# Side-chain substitutions in a nanobody directed at a cupin protein

The surface covered by the nanobody consisted of β-strands and adjoining loops of a cupin domain-containing protein from Nonomuraea. It combined exposed valines and a tryptophan with acidic and basic side chains. All structures and effects described here were computed from predicted models of the interface, and none was measured.

Target sequence: MNEFCGPLRLGYDAAVVSSSGLAVTEVRELPAPFKCALFTVPQGATTELDQHDVAEMWFIHHGSGTLLSDGEELAVRAGDAIHFPGRVPHQLRNTGGEPLEVFSVWWQE

Starting nanobody: QVQLVESGGGLVQAGGSLRLSCAASGSTLSDYTSGWYRQAPGKQRELVAAILTTGSILYADSVKGRFTLSRDNAKNTVYLQMNSLKPEDTAVYYCNVKQGGSYWGQGTQVTVSS

Folding the sequences together gives this model.
């Protein structure tokens, strides 16, 4: 059977929304060796400090903020791409005036 | 067929603790976002805690510092440790797995008396 049956438009699972308004929407059943999601940090919010075995990339889609990672601070803005090896701690603060939207991709190394 | 079996609910006095368990079959929990939601009478179902496929855990603000979500991948089970329970935590607690859509357990009643 031919594995390619035309381009596949993927859906999203229902968002997981914290009480602070942090929303994470994972791409449903992605047929790839990685997973991905859109997450949104509301104006004035900061994510929890996060650390995990999977490696991760962030593509900043909209807004601006401050990334705290492994003792460093880095300003981020729309158009930036950031890579985290596995186990690198990271936290994103929305220091801008708009929702901070990030497209995230992660994989097991 | 995804099946989620919840246990550990019950009646407890304020300040007490309960541990909820959700054993899954037909799904590998580490591959999907899973966790707990709750619904009190007359209210909408709300997030309590979820573990994302990154391994990251999100909590509702009302439970942070009191509840702890964990997952045992070998047992394919997700747990919710609930400490310092308050009457406002009274609700039916539902296990949830996001696998192409949401799958829900039957719910387990938690009642916290004042």

Residues are numbered sequentially along each chain, without an antibody numbering scheme. Each round modified the best design so far and was judged against it.

## 1. D31->G and T54->Y

Given D31->G in CDR1 and T54->Y in CDR2, predicted binding dropped sharply. The backbone of D31 had hydrogen-bonded to target K35, while T54 had rested against target H52 and W106. The variant could not be placed reliably on the target. Glycine may have loosened its loop, or tyrosine may have been too bulky, but the effects could not be separated.

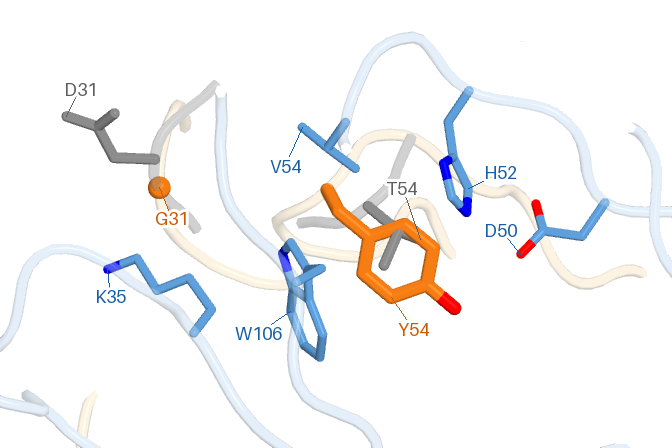
The T54->Y and D31->G sites near target K35, H52 and W106, with old side chains gray, new ones orange and target residues blue. The close-ups each come from a single predicted structure, whose polar contacts are dashed; the description keeps to bonds found in a majority of the models.

## 2. L52->N

When L52->N was applied in CDR2, modelled contact with the target weakened greatly. The leucine had lain against target V16 and V24, and without it no dependable binding mode emerged. Asparagine is similar in size but polar, so the loss probably reflected the cost of burying an amide against hydrocarbon side chains.

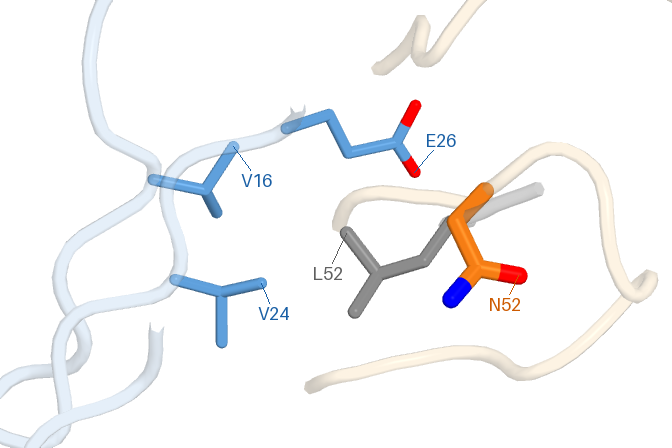
L52->N beside target V16, V24 and E26.

## 3. A50->F and G100->I

With A50->F in CDR2 and G100->I in CDR3, engagement was predicted to be impaired. A50 had only grazed target V16, and the backbone of G100 had hydrogen-bonded to target R28. The variant's placement was uncertain. Both substitutions added considerable bulk, and either could have crowded the interface.

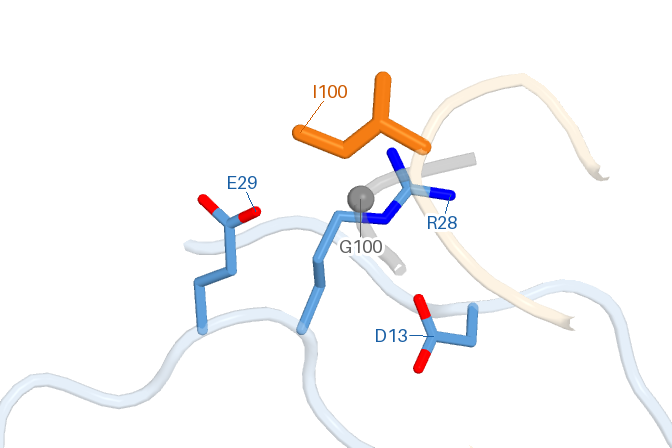
G100->I near target D13, R28 and E29.

## 4. D31->E and S56->P

Computed binding fell steeply with D31->E in CDR1 and S56->P in CDR2. Originally, the backbone at position 31 had bonded to target K35, and S56 to target D50. No trustworthy complex was obtained. Proline cannot donate a hydrogen bond and restricts the backbone, making it a plausible cause, although the longer glutamate could also have contributed.

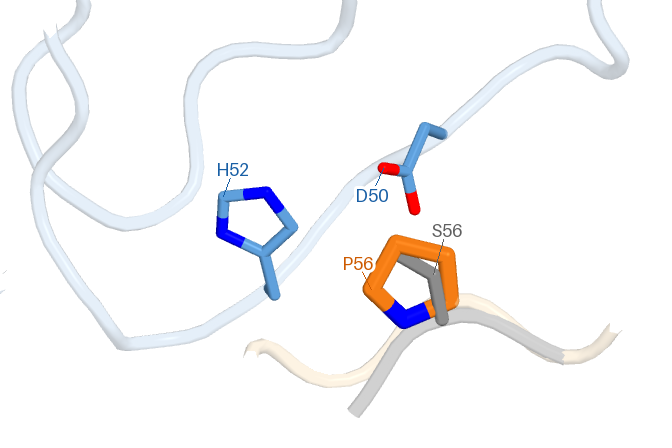
S56->P near target D50 and H52, with the variant overlaid on the earlier design's pose.

## 5. D31->S

After D31->S in CDR1, predicted contact persisted essentially unchanged. Serine kept the backbone hydrogen bond to target K35, suggesting that the aspartate's charge was dispensable. Elsewhere, binder K64 settled against target E48 and the backbone of binder G100 bonded to target D13, without a clear net benefit. The substitution was not retained.

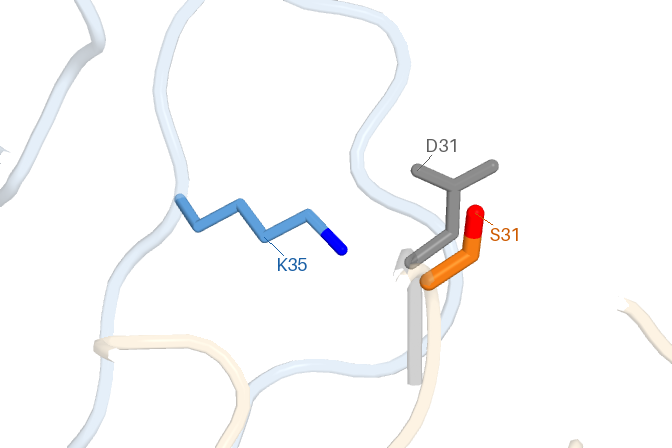
D31->S beside target K35.

## 6. S56->E

On taking S56->E in CDR2, the binder was expected to engage the target far less well. The serine had hydrogen-bonded to target D50, whereas the glutamate variant found no convincing position. A small hydroxyl suits a neighbouring carboxylate, and replacing it with a longer, negative side chain probably both removed the bond and introduced repulsion.

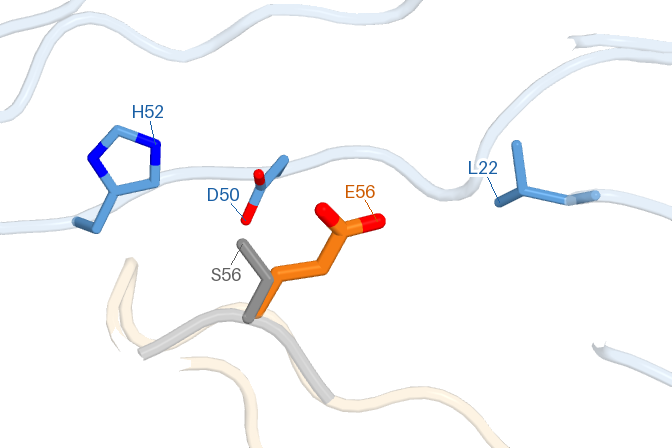
S56->E near target L22, D50 and H52, overlaid on the earlier design's pose.

## 7. T53->Y and S56->N

Given the CDR2 substitutions T53->Y and S56->N, predicted binding declined severely. T53 had hydrogen-bonded to target E26 and W106 while nestling against both and against target K35; S56 had bonded to target D50. The model gave no reliable arrangement for the variant. Tyrosine may not have fitted the threonine's enclosed site, but the asparagine's share of the loss remained unknown.

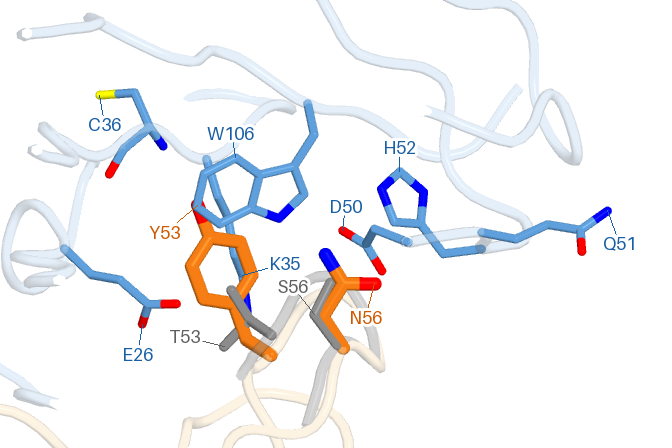
T53->Y and S56->N near target E26, K35, D50 and W106, overlaid on the earlier design's pose.

## 8. K98->F and G100->R

When K98->F and G100->R were introduced in CDR3, modelled contact weakened markedly. K98 had lain along target D13 and V16, and the G100 backbone had bonded to target R28. The new contacts could not be assigned with confidence. Phenylalanine removed a positive charge near an aspartate, while arginine added bulk and a like charge near R28, so either could have been responsible.

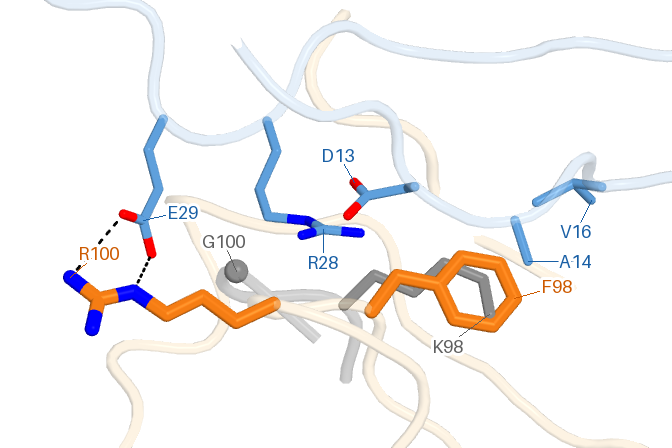
K98->F and G100->R near target D13, V16 and R28.

## 9. G101->Q

With G101->Q in CDR3, predicted engagement was enhanced, and the variant became the best design so far. The glycine had skimmed target D13 and R28, yet the glutamine made no consistent contact.

The changes lay elsewhere. Binder T33 exchanged its hydrogen bond to target E26 for packing on target V16, binder K98 bonded to the backbone of target A15, and binder K64 packed against target E48. Binder T53 lost its bond to target W106, and binder L58 eased away from V16. Replacing a flexible glycine may have altered the loop's shape, but the contacts did not directly explain the gain.

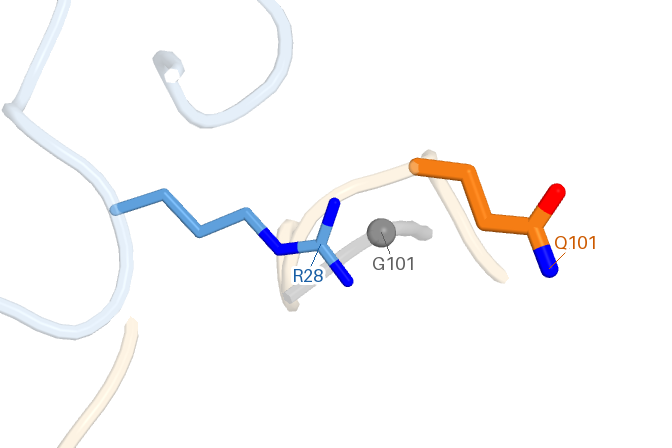
G101->Q near target R28.

## 10. T54->M

Computed binding stayed level with T54->M in CDR2. Methionine, like threonine, lay against target H52 and W106. The site apparently accommodated a longer, flexible side chain, but the extra nonpolar length brought no evident advantage, and threonine was kept.

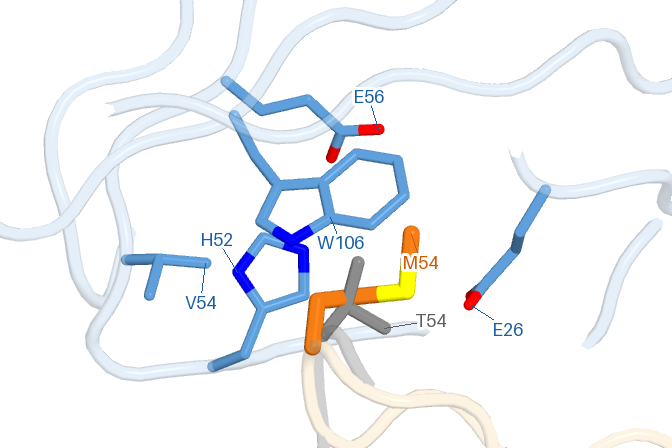
T54->M near target H52, V54, E56 and W106.

## 11. L58->F and Y59->Q

When L58->F and Y59->Q were applied in CDR2, predicted contact strengthened, and both were carried forward. L58 had only brushed target V16, L22 and V24, whereas F58 packed against all of these as well as target V17 and S18. Position 59 went from no persistent contact to a faint one with target S19.

In the binder framework, L47 lost its packing on target V16, and K64 its packing and salt bridge with target E48. The broad aromatic ring probably covered the largely hydrophobic strand surface well enough to compensate, although it was not tested alone.

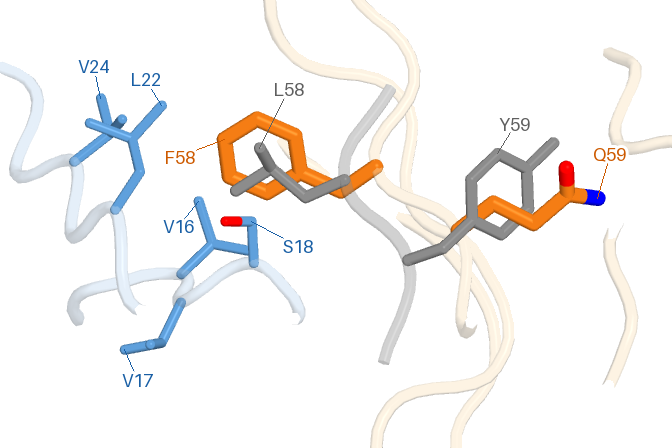
L58->F and Y59->Q with target V16, V17, S18, L22 and V24.

## 12. Y32->F

With Y32->F in CDR1, modelled engagement was preserved at about the same level. Tyrosine had made marginal contact with target D13 and E29, and phenylalanine with D13 alone. The hydroxyl thus seemed to contribute little, and the substitution was not adopted.

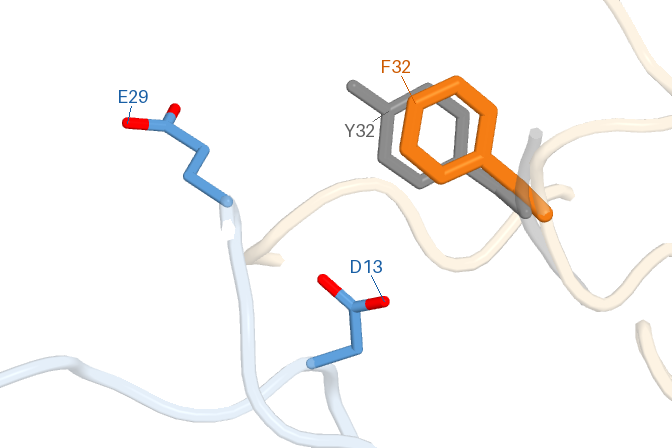
Y32->F near target D13 and E29.

## 13. T53->R and K98->R

Given T53->R in CDR2 and K98->R in CDR3, predicted binding dropped heavily. T53 had packed on and hydrogen-bonded to target E26. K98 had run along target A14, A15 and V16, bonding to the A15 backbone. The variant had no well-defined position. Although arginine could complement E26 in charge, its large guanidinium group may have fitted poorly at either site.

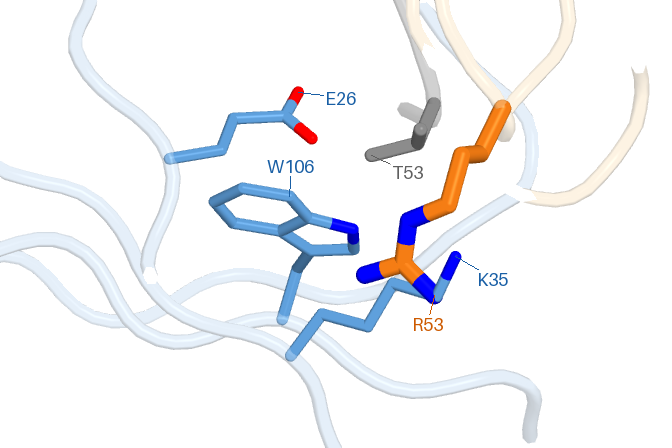
T53->R near target E26, K35 and W106, overlaid on the earlier design's pose.

## 14. T53->Y and F58->S

After the CDR2 substitutions T53->Y and F58->S, computed contact was much weaker. T53 had bonded to target E26, and F58 had covered the patch around target V16, L22 and V24. No credible complex was predicted. Serine could hardly replace the ring's nonpolar surface, and tyrosine may have crowded position 53, but neither effect was isolated.

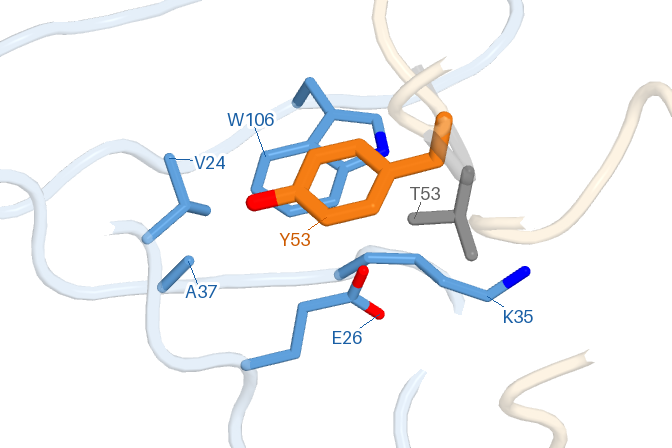
T53->Y near target V24, E26, K35 and W106.

## 15. T54->S and Q59->Y

With T54->S and the reversion Q59->Y in CDR2, engagement was expected to be impaired. Serine still touched target W106 but lost the threonine's packing against target H52. Tyrosine, like glutamine, merely grazed target S19. The missing methyl group offered the more visible explanation, though the reversion could also have mattered.

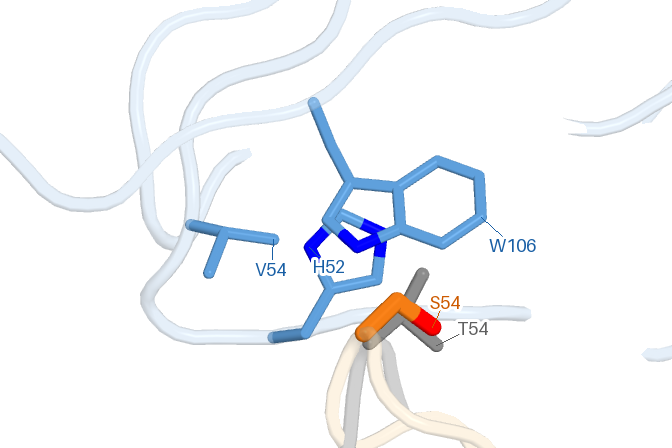
T54->S near target H52, V54 and W106.

## 16. T54->K and Q99->D

Predicted binding rose with T54->K in CDR2 and Q99->D in CDR3, and both were retained. Lysine preserved the threonine's packing on target H52 and W106 and extended to target E56, forming a salt bridge. Q99 had scarcely reached target D13 and R28, whereas D99 formed a salt bridge with R28. Charge complementarity probably explained the gain, but its division between the substitutions was unresolved.

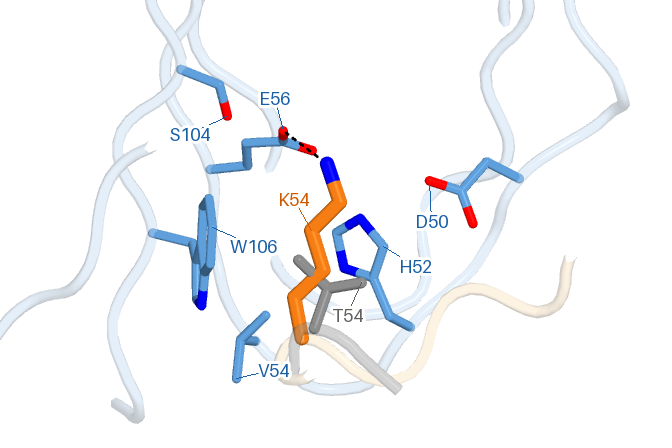
T54->K near target H52, E56 and W106.

## The resulting design and the preferences of the target

The best design overall came from round 16 and carried T54->K, L58->F, Y59->Q, Q99->D and G101->Q. Its interface was modelled with confidence, and its predicted binding was far better than that of the starting nanobody.

Final nanobody: QVQLVESGGGLVQAGGSLRLSCAASGSTLSDYTSGWYRQAPGKQRELVAAILTKGSIFQADSVKGRFTLSRDNAKNTVYLQMNSLKPEDTAVYYCNVKDGQSYWGQGTQVTVSS

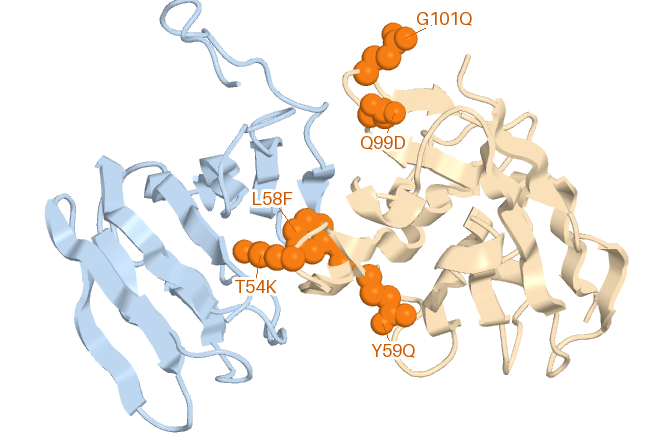
The final complex, with the target pale blue, the binder pale orange and side chains differing from the start shown as orange spheres.

The predictions favored hydrophobic cover over target V16, L22 and V24, supplied by binder L52 and F58, with binder T33 also resting on V16. Around this patch they favored small hydroxyl residues, with binder T53 facing target E26 and binder S56 facing target D50. Opposite charges appeared useful where a side chain could reach them: binder K54 lay across target H52 and W106 to meet E56, and binder D99 paired with target R28. In CDR3, the favored arrangement had K98 and G100 against target D13 to V16, followed by glutamine at 101, whose benefit seemed indirect.

The clearest changes to avoid, on these predictions, were a polar amide at binder position 52 and an acid at 56. Bulky residues at 50, 53 or 100, replacement of K98, and serine at 54 or 58 also accompanied predicted losses, although each was examined only alongside another substitution.